Researcher: One glutamate on the target lies ringed by the binder's arginines. The target is a helix-turn-helix transcriptional regulator from Cyanophyceae, and the design is a 72-residue minibinder.

Target sequence: MQAQDFQPTAIANRDITGIDAWDTCDNRHSTIACPTSEVLDLIAHKWTVQIIYYLHQQRVLRFRQLHRLVAPITQKELTKRLRKLESVGLINRTAYAEVPPRVEYQLTELGLTLVQPLAVLAQWAEDNLDTIKAHQSQNQNID

Starting design: DEEEDTEEERRRVTAELLAAFRRRGEEAAAAGEEESEEEDSLEYLVGQLYLLAVQEYGEVARARRVLARLRQ

The predicted pose of the binder on its target:
């Protein structure tokens, strides 16, 4: 009996009689048909790169330190970003049983490997920014 | 000497980029627009990525062009 069978309750609670929920791309669990799109969505979010930058620079930071460094991000948004980064294994969250509890964040080995690709992406983007913006100015909203 | 100048230039452009991001965020918050993802311009995203490019490859000249666009 495998743990993969455990998910029927989550699926059953949606619109299980509506088969549209199971298109070729499982949107809920989407490791997506295009892994590039999922990674791009993750790292393109407004604050994500700054969070990665500071964790790379300072190695270990507490929530309040990150909040101060990435201002004016809200605490709610910072929490959301950190949970997302943790969920995909790019950062570690370590909670120490102290009073009051101490929580620290740091890049994982996987997270560290992302720094160089992002830097290369930055070079490409700057080289092409004027061209991209020219297309955006021409009403590039598809449909 | 040259290595020291390069590190000082990286540090300075990095600080200016971070200041530009903070100023933009504060202006958007003051105008009540911070919640919109539409304020994530391509220039802003590229500028954020350039924090890493300066640190890893010393791309100061390109970073200054990005910074100039952010300040417009």
């Amino acid at each position: 009996m495998q743990a993969q069978d455990f998910q029927p309750t989550a699926i059953a609670n949606r619109d299980i009689t509506g088969i549209d929920a199971w298109d070729t791309c499982d949107n809920r669990h989407s490791t997506i048909a295009c892994p590039t799109s999922e990674v791009l969505d993750l790292i393109a979010h407004k604050w994500t790169v700054q969070i990665i930058y500071y964790l790379h620079q300072q190695r270990v930071l507490r929530f309040r330190q990150l909040h101060r460094l990435v201002a004016p991000i809200t605490q709610k948004e910072l929490t959301k970003r950190l949970r997302k980064l943790e969920s995909v294994g790019l950062i570690n969250r370590t909670a120490y049983a102290e009073v009051p509890p101490r929580v620290e964040y740091q890049l994982t080995e996987l997270g560290l490997t992302l720094v160089q690709p992002l830097a290369v992406l930055a070079q490409w983007a700057e080289d092409n920014l004027d061209t991209i913006k020219a297309h955006q100015s021409q009403n590039q909203n598809i449909d | 000497d040259e290595e020291e100048d390069t590190e000082e230039e990286r540090r300075r452009v990095t600080a200016e980029l971070l200041a530009a991001f903070r100023r933009r965020g504060e202006e958007a918050a003051a105008a009540g627009e911070e919640e919109s993802e539409e304020e994530d311009s391509l220039e802003y995203l590229v500028g954020q990525l350039y924090l890493l490019a300066v640190q890893e490859y010393g791309e100061v000249a390109r970073a200054r062009r990005v910074l100039a666009r952010l300040r417009q």

Modeller: That is the target's E126, which faces the binder's third helix, while the second helix covers a largely nonpolar patch beside it. Every structure here is computed, and every verdict on binding is inferred from those models without measurement.

Researcher: Each mutant is made from the best design so far and compared with it. Take F to N at position 21 with R to G at position 62. In the binder's first helix, F21 packs on target Q50; in the third, R62 forms a salt bridge with target D127 and leans on E126. Is the prediction stronger or weaker?

Modeller: Weaker, with no dependable bound structure. Losing the ring, the charge or helix stability could each contribute, and the pair can't be separated.

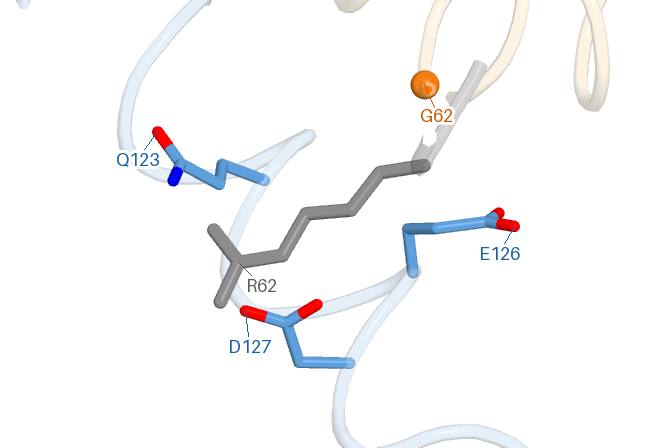
R62G near target Q123, E126 and D127, with the old side chain gray, the new one orange and target residues blue. Each close-up shows one of several predicted models, with close polar atoms joined by dashes; the text follows the consensus of the predictions, so the two can differ.

Researcher: Would R to T at position 62 with R to L at position 69 make the binder better? Like R62, R69 is in the third helix, where it pairs with target E126 and D130 and touches L129.

Modeller: Probably not; it is predicted to be worse, and its placement is uncertain. Removing two positive charges opposite an acidic patch is a plausible cause.

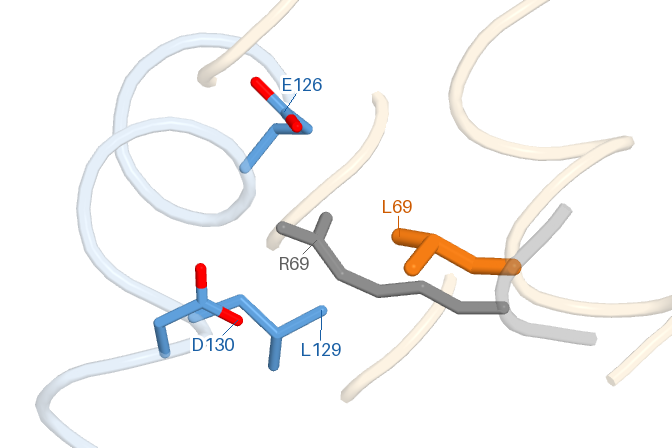
R69L, overlaid on the earlier pose, near target E126, L129 and D130.

Researcher: If V goes to K at position 46, where the second helix rests on target A125 and E126, what would you expect of binding?

Modeller: Weaker binding, and no clear pose emerges. Despite the nearby acid, a long charged lysine may fit poorly where a compact valine sits.

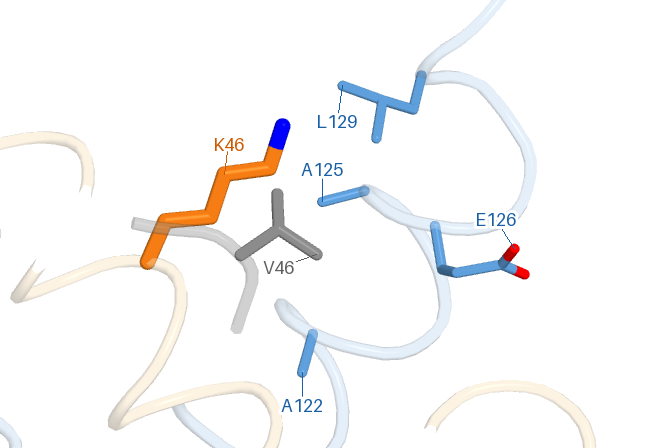
V46K, overlaid on the earlier pose, near target A122, A125, E126 and L129.

Researcher: T14, in the first helix, only grazes target Y53. Which describes T to L at position 14, stronger or weaker?

Modeller: Weaker, as modelled. The mutant has no trustworthy placement, and so faint an original contact doesn't explain why.

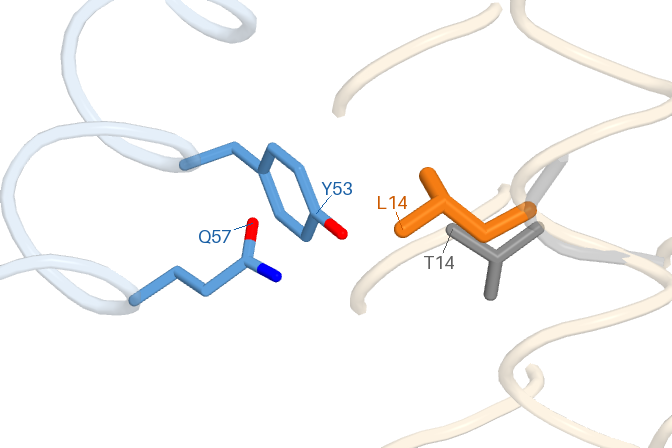
T14L, overlaid on the earlier pose, near target Y53 and Q57.

Researcher: Would L to I at position 51 with R to V at position 69 help? The second helix's L51 lies against target Y53, and R69 pairs with E126 and D130.

Modeller: Probably not; the prediction is worse and the docking unresolved. Both new side chains branch next to the backbone, which helices tend to dislike, and a charge is removed too. Neither substitution can be singled out.

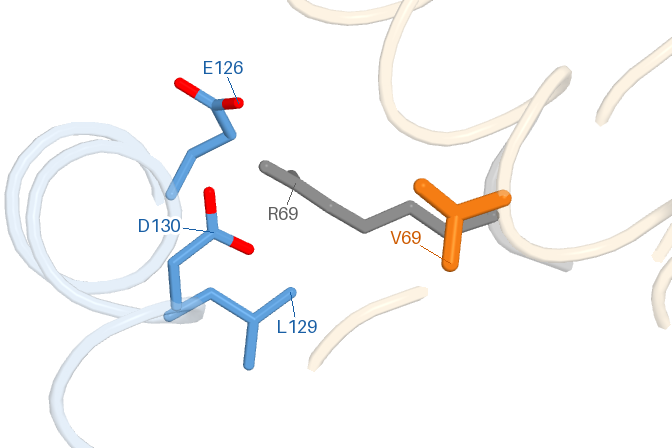
R69V, overlaid on the earlier pose, near target E126, L129 and D130.

Researcher: A53, in the second helix, touches target A119. With A to V at position 53, would you call the result stronger or weaker?

Modeller: Weaker in the prediction, with no settled binding mode. Two facing alanines let helices approach closely, so valine may wedge them apart.

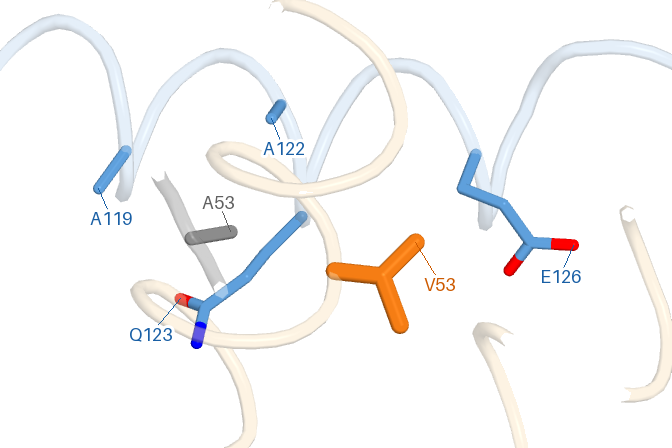
A53V, overlaid on the earlier pose, near target A119, A122, Q123 and E126.

Researcher: The third helix's V66 packs against target E126. Is V to E at position 66 stronger or weaker?

Modeller: It is computed to be weaker, and its contacts can't be trusted. Putting one negative charge against another probably causes repulsion.

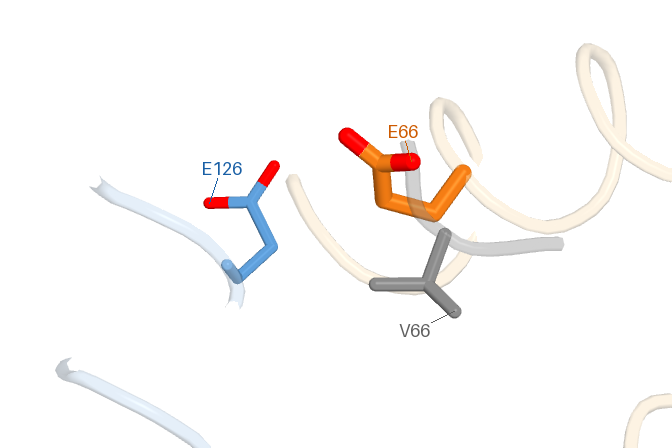
V66E, overlaid on the earlier pose, near target E126.

Researcher: Would Q to M at position 48 with R to D at position 69 be an improvement? Q48, in the second helix, hydrogen-bonds to the backbone of target K46 and touches V49 and Q50. R69 has its salt bridges to E126 and D130.

Modeller: Probably not; it looks worse in the model and finds no reliable pose. Methionine can't replace that hydrogen bond, and aspartate would face acids. Every loss of R69 so far comes with another substitution, so its own share is uncertain.

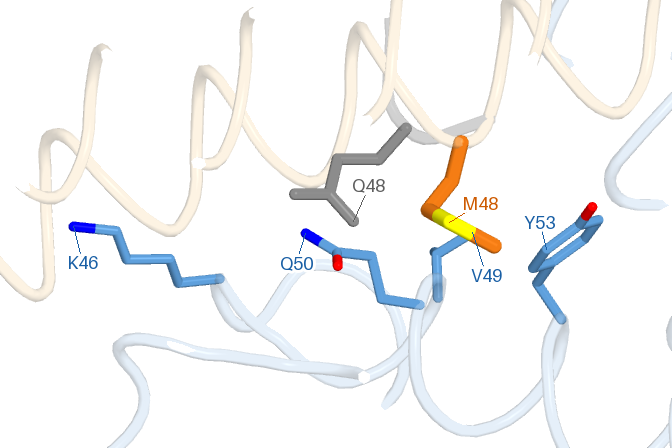
Q48M, overlaid on the earlier pose, near target K46, V49, Q50 and Y53.

Researcher: L52 reaches from the second helix among target V49, Y53, V115, L118 and A119. If L becomes S at position 52, is binding stronger or weaker?

Modeller: Weaker, by prediction, and the complex is poorly defined. A small polar serine probably leaves this greasy hollow unfilled.

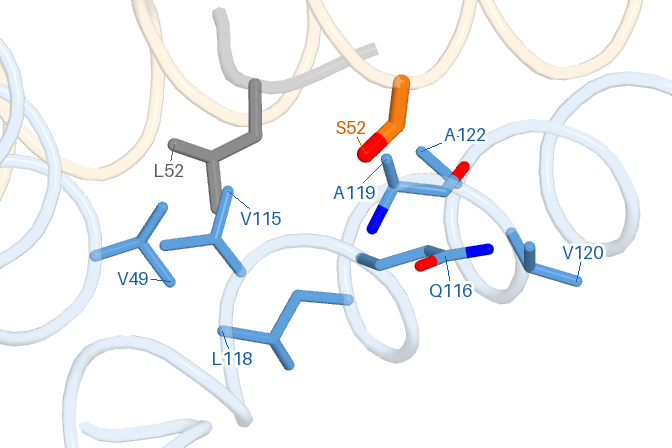
L52S, overlaid on the earlier pose, near target V49, V115, L118 and A119.

Researcher: R65, in the third helix, forms a salt bridge with target E126. Does R to Y at position 65 give a stronger binder or a weaker one?

Modeller: A weaker one is predicted, with no firm placement. Neutral tyrosine can't supply the charge pairing, which may be the reason.

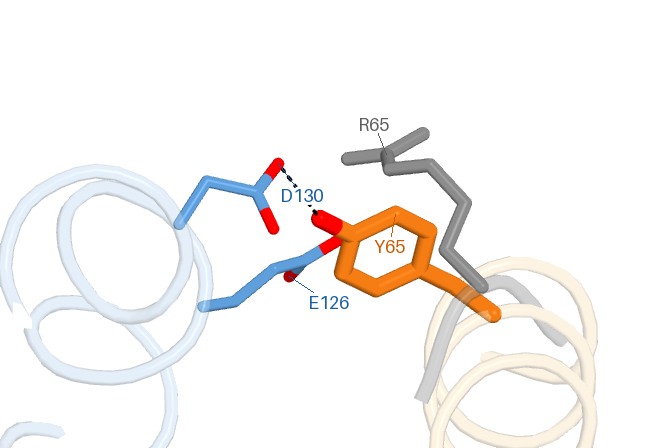
R65Y near target E126 and D130.

Researcher: Would Y to D at position 57 make it better? This second-helix tyrosine hydrogen-bonds to target Q116 and covers A119 and V120.

Modeller: Probably not; the modelled result is worse and the pose doubtful. Aspartate is likely too short and too charged to cover that nonpolar surface.

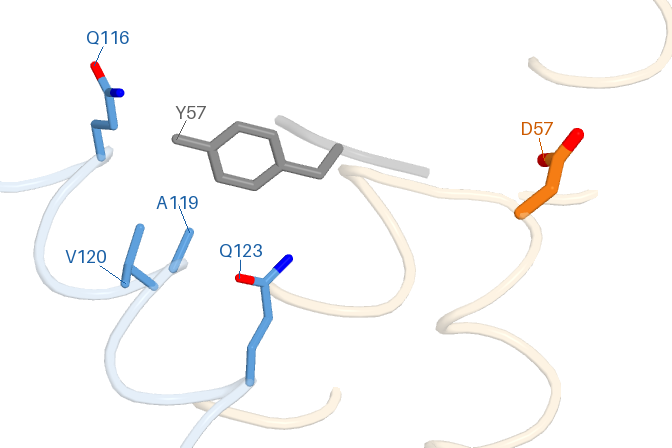
Y57D, overlaid on the earlier pose, near target Q116, A119, V120 and Q123.

Researcher: The first helix's R22 just brushes target R68, L69, A71 and P72. What would you expect from R to Q at position 22?

Modeller: Weaker predicted binding, again without a credible pose. Those light contacts offer no clear explanation.

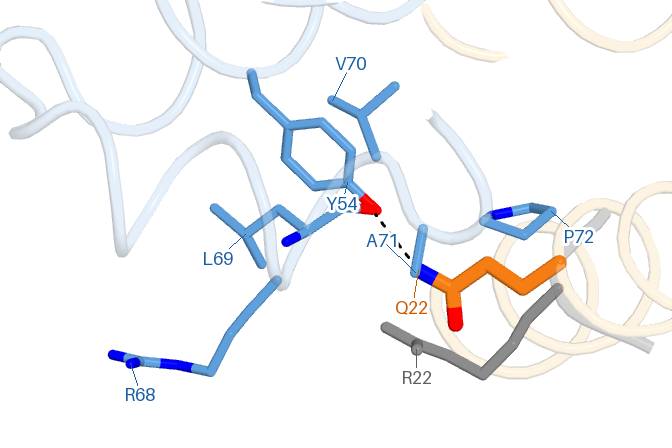
R22Q near target R68, L69, A71 and P72.

Researcher: D40, in the loop before the second helix, touches target K46 and forms a salt bridge with it. Is D to P at position 40 stronger or weaker?

Modeller: Much stronger in the prediction, and it becomes the best design so far. Proline still packs on K46, without the salt bridge. The hydrogen bond to that lysine's backbone passes from binder Q48 to Y44, and binder L51 gains contact with target Q50. Proline may stiffen the loop and set up the helix for binding, outweighing the lost charge pair.

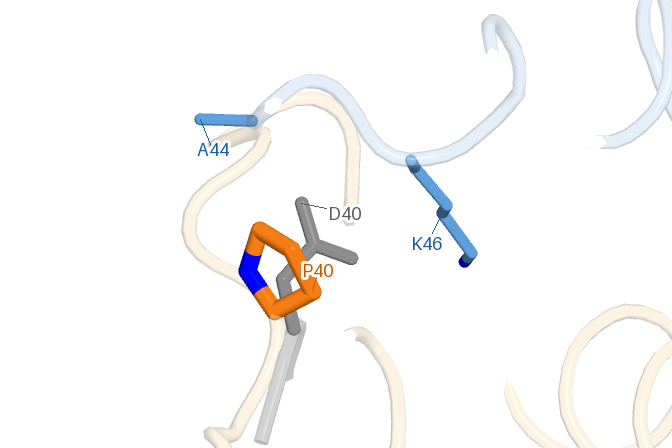
D40P near target A44 and K46.

Researcher: With P40 kept, would E to P at position 7 help? E7, early in the first helix, makes no lasting contact with the target.

Modeller: Probably, yes; predicted binding improves, and this is now the best design so far. Proline makes no lasting contact either, so the interface doesn't explain it. It may steady the start of the helix, where proline often fits.

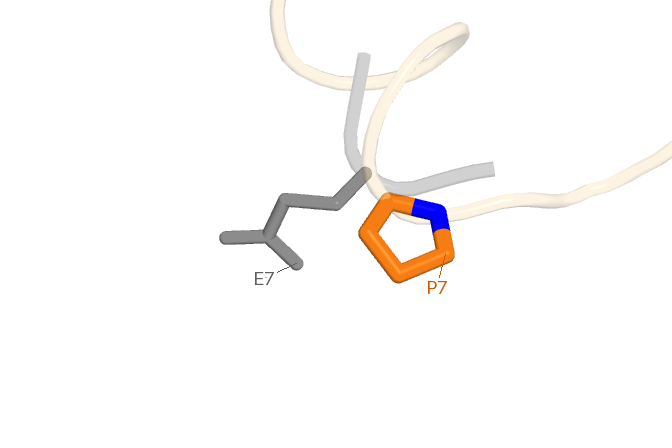
E7P, with no target residue close enough to draw.

Researcher: Suppose R goes to I at position 22 and L to V at position 52. R22 skims the target around A71, and L52 fills the hollow by V49 and L118. Stronger or weaker?

Modeller: Far weaker, as computed, with no convincing pose. Like serine, valine may be too short for the hollow. But position 22 also fares badly when changed alone, so either substitution could be responsible.

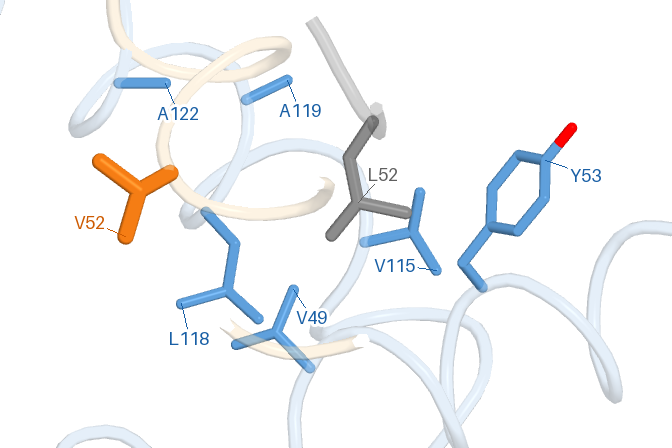
L52V, overlaid on the earlier pose, near target V49, Y53, L118 and A119.

Researcher: Consider G to A at position 25 with Y to M at position 50. The first helix's G25 hardly meets target P72, and the second helix's Y50 packs on A122, Q123 and E126. Is this mutant stronger or weaker?

Modeller: Stronger in the model, so both substitutions join the best design so far. A25 packs on target W47 and P72, while M50 keeps A122 and E126 but leaves Q123. Binder R62 gains a salt bridge to E126, and binder Y57 loses touch with Q123. At target H56, binder E56 takes over a hydrogen bond from Q55, which now packs there instead. Alanine may fill a gap and firm up the helix, and slimmer methionine may give R62 room, but neither is tested alone.

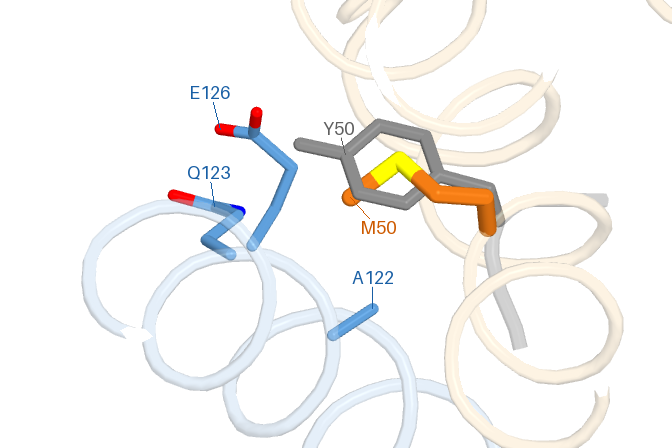
Y50M near target A122, Q123 and E126.

Researcher: Would A to R at position 29 make the binder better? A29, in the first helix, has no steady contact with the target.

Modeller: Probably not; the prediction looks about unchanged, so A29 stays. Arginine packs on target P72 and hydrogen-bonds to its backbone, and the bond to target H56 returns from binder E56 to Q55. An exposed new contact may only repay the cost of ordering a flexible side chain.

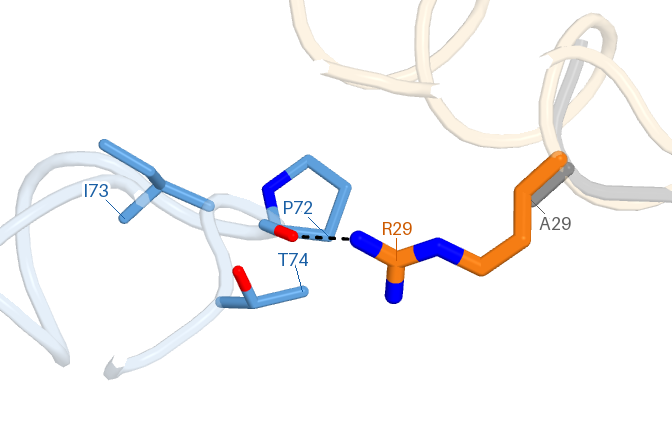
A29R near target P72, I73 and T74.

Researcher: Which design is best overall, and what does this target want?

Modeller: The one with proline at positions 7 and 40, alanine at 25 and methionine at 50. It is predicted to bind far better than the start, with a confidently modelled interface.

Final design: DEEEDTPEERRRVTAELLAAFRRRAEEAAAAGEEESEEEPSLEYLVGQLMLLAVQEYGEVARARRVLARLRQ

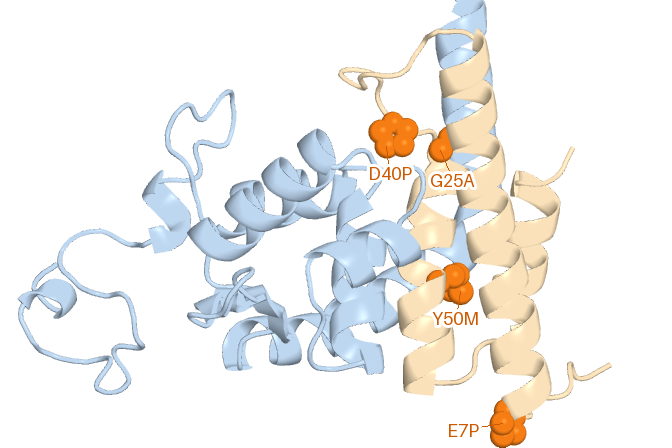
The final complex, with the target pale blue, the binder pale orange and side chains that differ from the start as orange spheres.

Modeller: The predictions favor a nonpolar face on the binder's second helix: leucines at 49 and 52 against target V49 and L118, compact valine at 46, small alanine at 53, and tyrosine at 57 over target A119 and V120. Beside it, they favor arginines at 62, 65 and 69 facing target E126, D127 and D130, though only 65 is tested alone.

They also favor proline at 40, the largest predicted gain, and at 7, both possibly through backbone stiffening, and A25 with M50 as a pair. They argue against shrinking 52, enlarging 53 or putting charge at 46, 57 or 66, and for leaving T14 and R22 alone, light as their contacts are.